User: The target is a DUF721 domain-containing protein: MKNIREILSSRRVFGGIKIENLMILDCVWKKEMKDFSSYCDVHSIEGRILFVKVASSVIRNEMYIKKDEIIKRINKHFNYNFIKDIKFI

The starting nanobody, numbered sequentially, is: EVQLVESGGGLVQAGESLRLSCAASGSTSNIILMGWYRQPPGKQREGVAAISSNGLILYAESVKGRFAISKANAKNTVYLQMNSLRPEDTAVYYCKVDLEDDDYWGQGTQVTVSS

Here is the predicted structure of the unmutated complex.
Amino acid sequence: MKNIREILSSRRVFGGIKIENLMILDCVWKKEMKDFSSYCDVHSIEGRILFVKVASSVIRNEMYIKKDEIIKRINKHFNYNFIKDIKFI
Amino acid sequence: EVQLVESGGGLVQAGESLRLSCAASGSTSNIILMGWYRQPPGKQREGVAAISSNGLILYAESVKGRFAISKANAKNTVYLQMNSLRPEDTAVYYCKVDLEDDDYWGQGTQVTVSS
């Protein structure tokens, strides 16, 4: 039987996203992108598109090349394709 | 435990702006999300905007482009700038903070937008 907190948390969705997934995404980004933390930061999420702010055009190009791998590393923590795309801004 | 102090609600005309604020105190180092929810008259409470500890932002579709969430990291304070207000934005607005195992709600502040 789910406890009352789990029941309440699973019902909270807005912007097409469960709040629990937003919390998980925040933690996962910190974990998986530790090596890049001085060069990029999460900005926002819209319709399962993650917007990431990058420090320079050189970093943007490198991150764009690695985009599909980054998406795969993030989605591994969700057991499904939660993030569909990343936009570097 | 976390204590929340909300402010900034009121009565305004359509097209005007309001700014809500919510200051968190207590055991705030474990806060993962801060955000705003609203309950319109006769409707279920719905999410409006949230911002994570790393700055990740989410908006409800109905407020995107008109509302802006931000935070003052040193003060554990979250703000909601509400621009281009419409009568449909009339609701009690609640601040909420989320930790791993707990959440805390503010008492709510009334926002009324007249046409």

All structures and binding effects here are computed predictions, not measurements.

The binder's I32, in CDR1, rests against target M23. Does I32V make it bind better?

Advisor: No, it is predicted to bind worse. Valine still meets target M23, but being a carbon smaller, it probably covers the methionine less well. The starting design remains the incumbent.

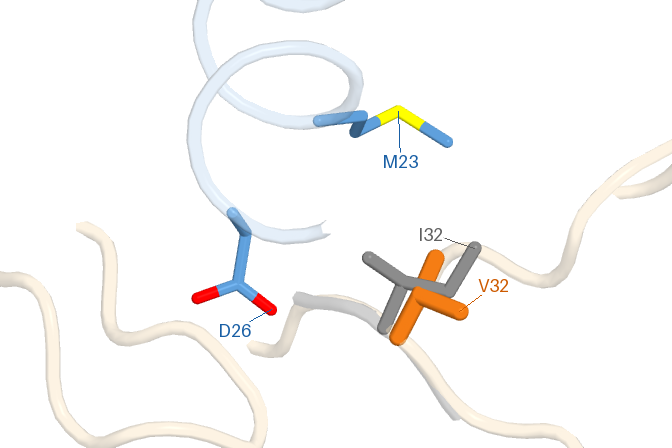
I32V beside target M23 and D26, with the old side chain gray, the new one orange and target residues blue. Here and below, any dashes link polar atoms that lie close in one sampled model; only those that persist from model to model count as bonds in the text.

User: In CDR2, L56 sits among target L22, L25, V42, S44 and I45. Does L56F sacrifice binding strength?

Advisor: Yes, a great deal of predicted strength is lost. The variant has no reliable placement on the target, so its contacts are unknown. A rigid ring may fit poorly with the loop as it stands. L56 stays.

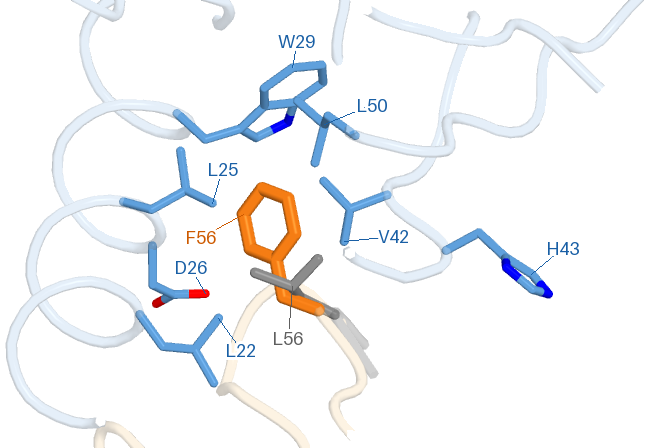
L56F among target residues including L22, L25, W29 and V42.

User: D98 in CDR3 lies against target M23. What would you expect from D98E?

Advisor: Expect much weaker binding, with no dependable bound arrangement. The charge is unchanged, so glutamate's extra length is the likelier problem. D98 is kept.

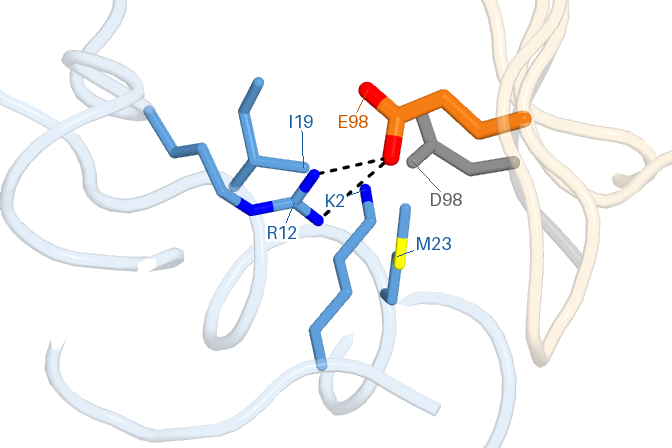
D98E with target K2, R12, I19 and M23.

User: L33 in CDR1 touches I19, L22 and M23 on a target helix. In what direction, if any, would L33P move binding?

Advisor: Sharply downward in the prediction, which finds no trustworthy pose. Proline lacks leucine's reach and backbone NH, so it may both uncover the hydrophobic patch and distort the loop. The incumbent stands.

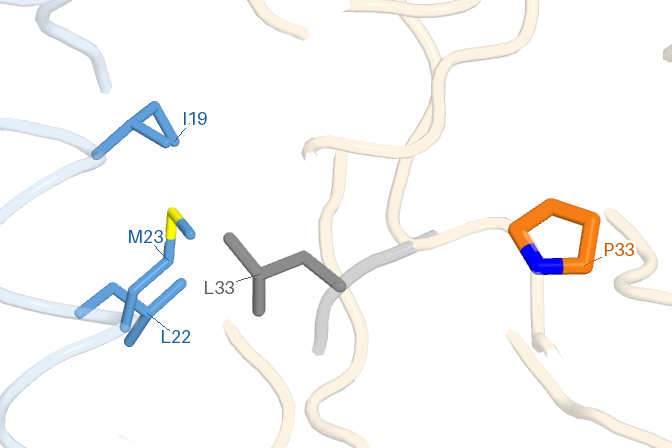
L33P laid onto the earlier design's pose, with target I19, L22 and M23.

User: I57 in CDR2 pairs its backbone with those of target H43 and I45, and leans on S44. Does I57M enhance binding?

Advisor: Yes, it enhances predicted binding. The backbone hydrogen bonds persist, and methionine lies against target H43 as well as S44, although binder L33 loses target I19. The longer, flexible side chain probably follows the target strand better. I57M joins the incumbent.

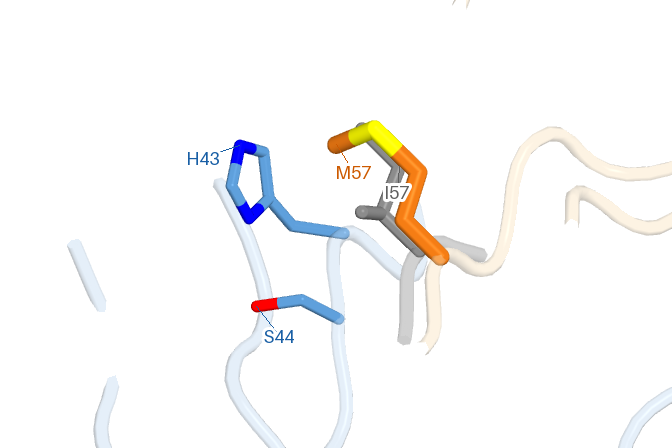
I57M beside target H43 and S44.

User: Binder L56 contacts target L22, L25, V42, S44 and I45. How does L56W affect recognition of the target?

Advisor: Predicted recognition suffers badly. The binder shifts, with tryptophan against target L25, D26, W29 and V42. Binder L33 trades target L22 and M23 for I19, and binder S52 loses its hydrogen bond to target D26. Binder D98 gains a salt bridge to target R12, but binder E61 nears the like-charged target E46. This loop apparently cannot seat the ring without disturbing the rest, so the substitution is dropped.

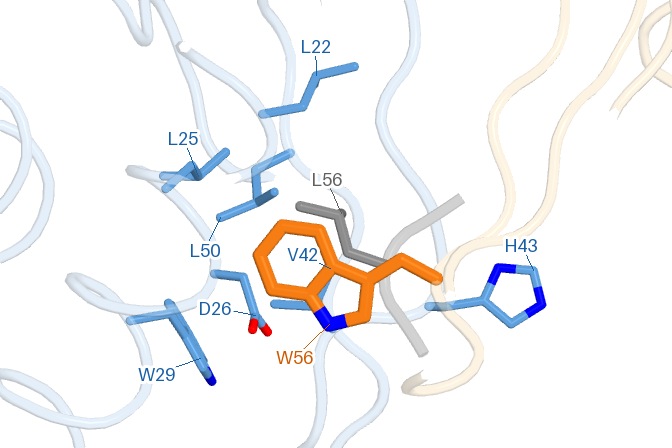
L56W among target residues including L25, D26, W29 and V42.

User: G55 in CDR2 only grazes target V42 and H43. Does G55I make the binder bind better?

Advisor: No, it is predicted to bind far worse. Isoleucine adds no real contact. Binder L33 again swaps target L22 and M23 for I19, while binder S52 eases off target D26, binder N54 meets target K30 and binder E61 approaches target E46. A branched residue may strain a turn that suits glycine. G55 stays.

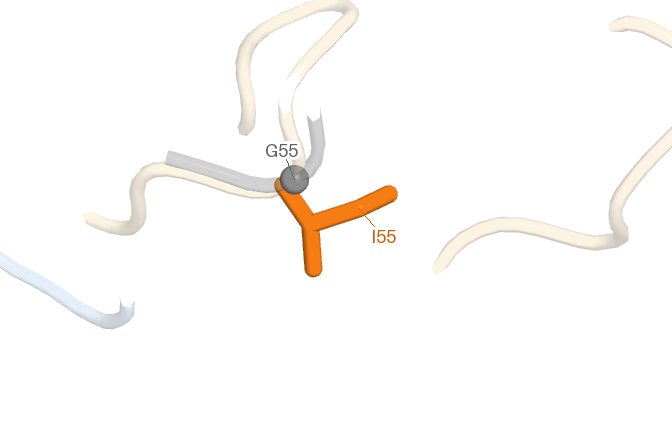
G55I, with no target residue close enough to be drawn.

User: N54 in CDR2 rests on target D26 and hydrogen-bonds to its side chain and backbone. Does N54G sacrifice binding strength?

Advisor: No, predicted strength improves. Glycine keeps only a hydrogen bond from its backbone to target D26. Binder D98 gains a salt bridge to target R12, and both it and binder L33 reach target I19. Binder L33, S52 and L56 lose their packing against target M23, D26 and L22, respectively. Glycine may let the loop settle more favorably overall. The incumbent is now N54G+I57M.

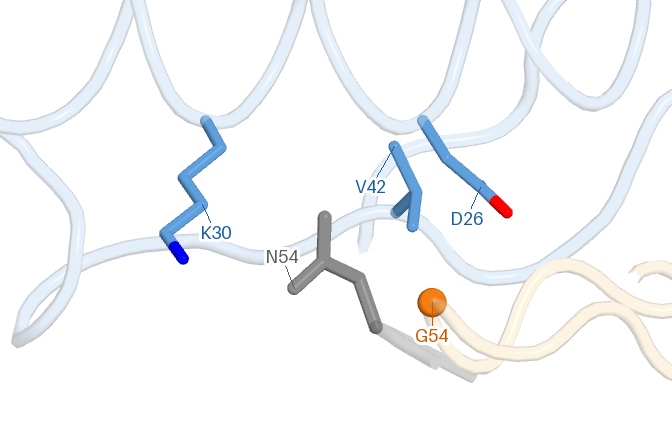
N54G with target D26, K30 and V42.

User: Binder L56 now touches target V42, S44 and I45. What would you expect from L56W on this incumbent?

Advisor: Expect stronger binding. Tryptophan keeps those contacts and adds target L25, W29, L50 and V52, spanning hydrophobic residues of both helix and strands. Binder S53 gains a backbone hydrogen bond to target D26, and binder E100 meets target M23. Only N54G separates this step from the earlier L56W, so replacing the asparagine probably lets the ring seat properly. The incumbent becomes N54G+L56W+I57M.

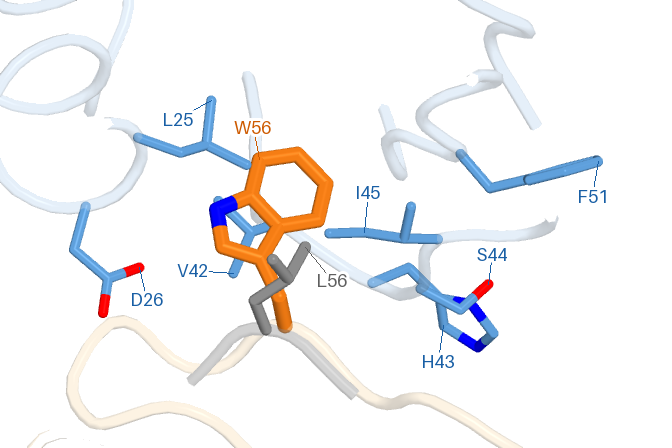
L56W among target residues including L25, V42, S44 and I45.

User: D102 in CDR3 hydrogen-bonds through its backbone to target R12. Which way, if any, would D102S move binding?

Advisor: Neither way; predicted binding stays about level. Serine makes the same backbone bond, suggesting that the acidic side chain matters little. The incumbent is unchanged.

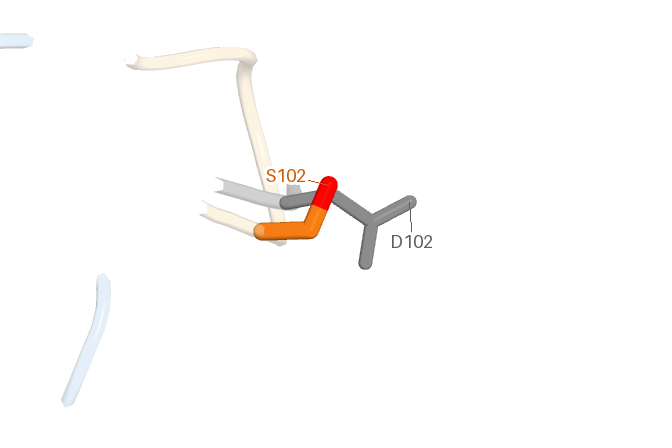
D102S, with no target residue near enough to be shown.

User: L99 in CDR3 also bonds to target R12 through its backbone. Does L99A enhance binding?

Advisor: No, modelled binding is essentially unaltered. Alanine keeps that bond, though binder E100 loses its own to target R12. The leucine side chain seems to contribute little. L99A is not carried forward.

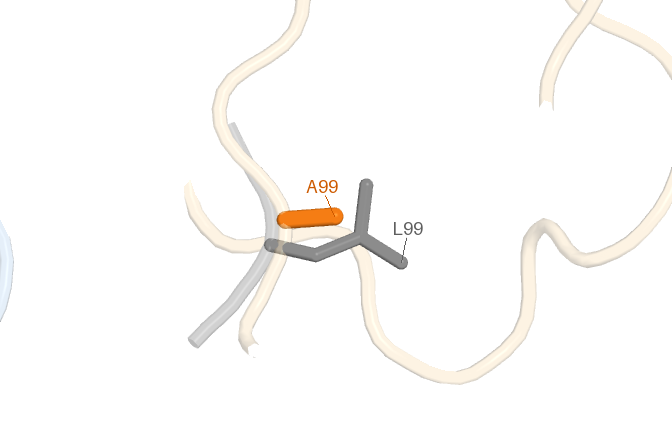
L99A, with no target residue within drawing range.

User: E100 in CDR3 has a backbone bond to target R12 and lies against M23. How does E100Q affect recognition?

Advisor: Predicted recognition looks essentially the same. Glutamine preserves both contacts, presumably because it has a similar shape and neither contact needs the charge. E100 stays.

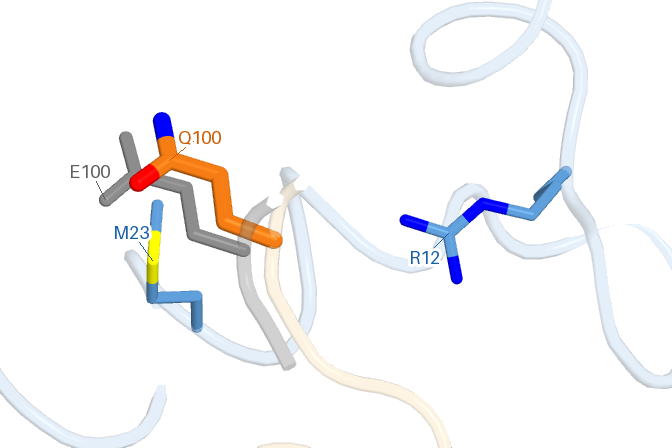
E100Q beside target R12 and M23.

User: Binder G54 offers a backbone hydrogen bond to target D26. Does G54I improve binding?

Advisor: No, computed binding stays about the same. Isoleucine keeps the bond and rests against target D26, W29, K30 and V42, yet these contacts bring no evident gain. The earlier benefit may therefore owe more to removing asparagine than to glycine's small size. The incumbent keeps G54.

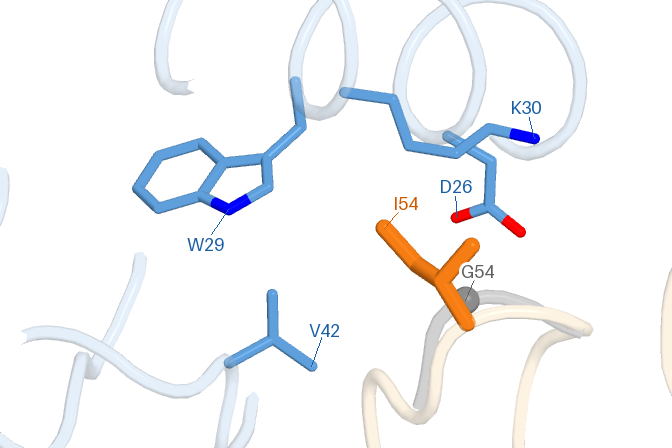
G54I with target D26, W29, K30 and V42.

User: Binder G55 still only brushes target V42 and H43. Does G55T sacrifice binding strength?

Advisor: Yes, predicted strength falls. Threonine hardly reaches those residues either, and binder S53 gains a hydrogen bond to target D26, so the contacts do not explain the loss. As with isoleucine, branching may disfavor the turn. G55 is retained.

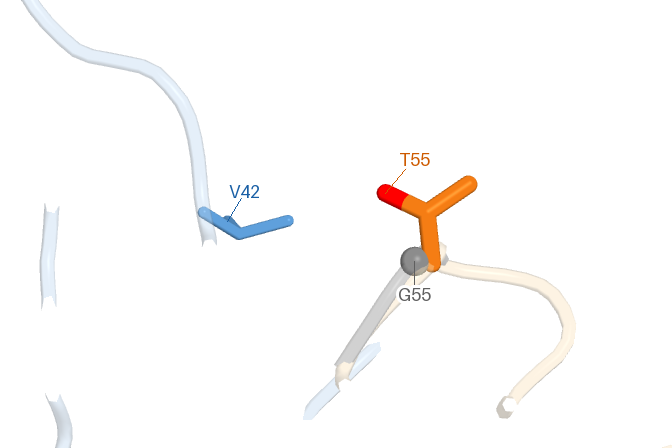
G55T near target V42.

User: S53 in CDR2 bonds through its backbone to target D26. What would you expect from S53L?

Advisor: Expect roughly unchanged binding. Leucine keeps the bond and adds no contact, so the backbone is probably what counts here. The incumbent stands.

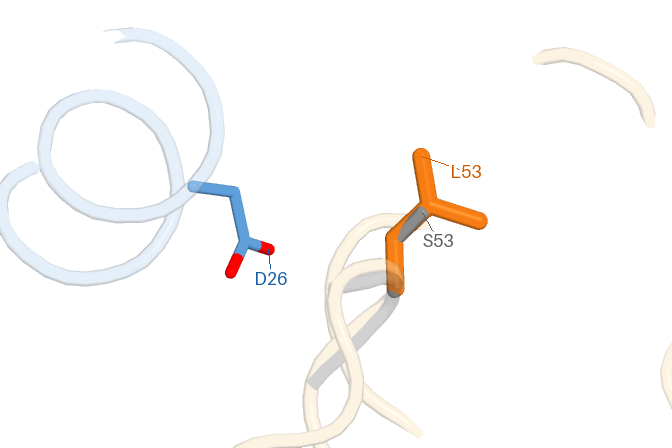
S53L beside target D26.

User: D103 in CDR3 now makes only glancing contact with target R12. In what direction, if any, would D103N move binding?

Advisor: Predicted binding stays about where it is. Asparagine is just as peripheral. The salt bridge that binder D103 makes with target R12 in the starting design is already absent, which may be why the charge is dispensable. D103 stays.

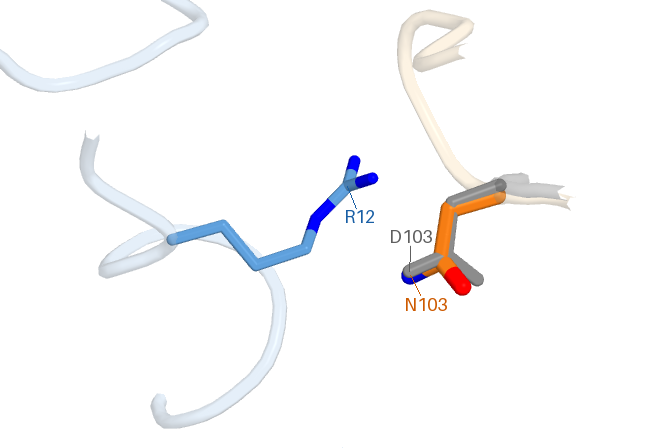
D103N near target R12.

User: Which design comes out best overall?

Advisor: N54G+L56W+I57M, which is predicted to bind far better than the start and has a confidently modelled interface. Its sequence is: EVQLVESGGGLVQAGESLRLSCAASGSTSNIILMGWYRQPPGKQREGVAAISSGGWMLYAESVKGRFAISKANAKNTVYLQMNSLRPEDTAVYYCKVDLEDDDYWGQGTQVTVSS

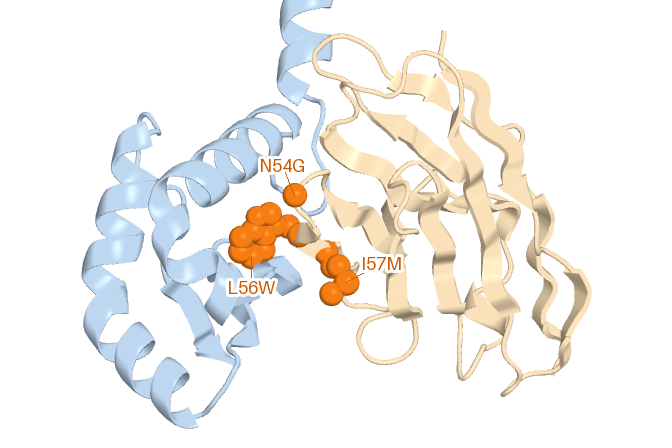
The whole final complex, with the target pale blue, the binder pale orange and the side chains that differ from the start as orange spheres.

User: What does this target want from a binder?

Advisor: The predictions favor an interface built around CDR2. Binder W56 supplies a large aromatic side chain for the hydrophobic surface formed by target L25, W29, V42, I45, L50 and V52. Position 57 pairs its backbone with target H43 and I45, and flexible methionine fares better there than isoleucine. Binder S52 and the backbone at 53 and 54 hydrogen-bond to target D26.

Around that core, the modelled interface uses hydrophobic side chains: binder I32 and L33 cover target I19, L22 and M23, while binder Y37, A50 and L58 meet target F14. Salt bridges join binder D98 to target R12 and binder K64 to target E46. The binder's Y37, A50, S52, L58 and K64 are never varied, so their roles rest on the structure alone.

The predictions argue against shrinking binder I32, placing proline at 33, lengthening D98, putting a branched residue at 55, or introducing an aromatic at 56 while N54 remains. They tolerate isoleucine at 54 and the substitutions tried at 53, 99, 100, 102 and 103, where contact is largely through the backbone or marginal. Above all, they favor choosing 54 and 56 together, with tryptophan at 56 once the asparagine at 54 is gone.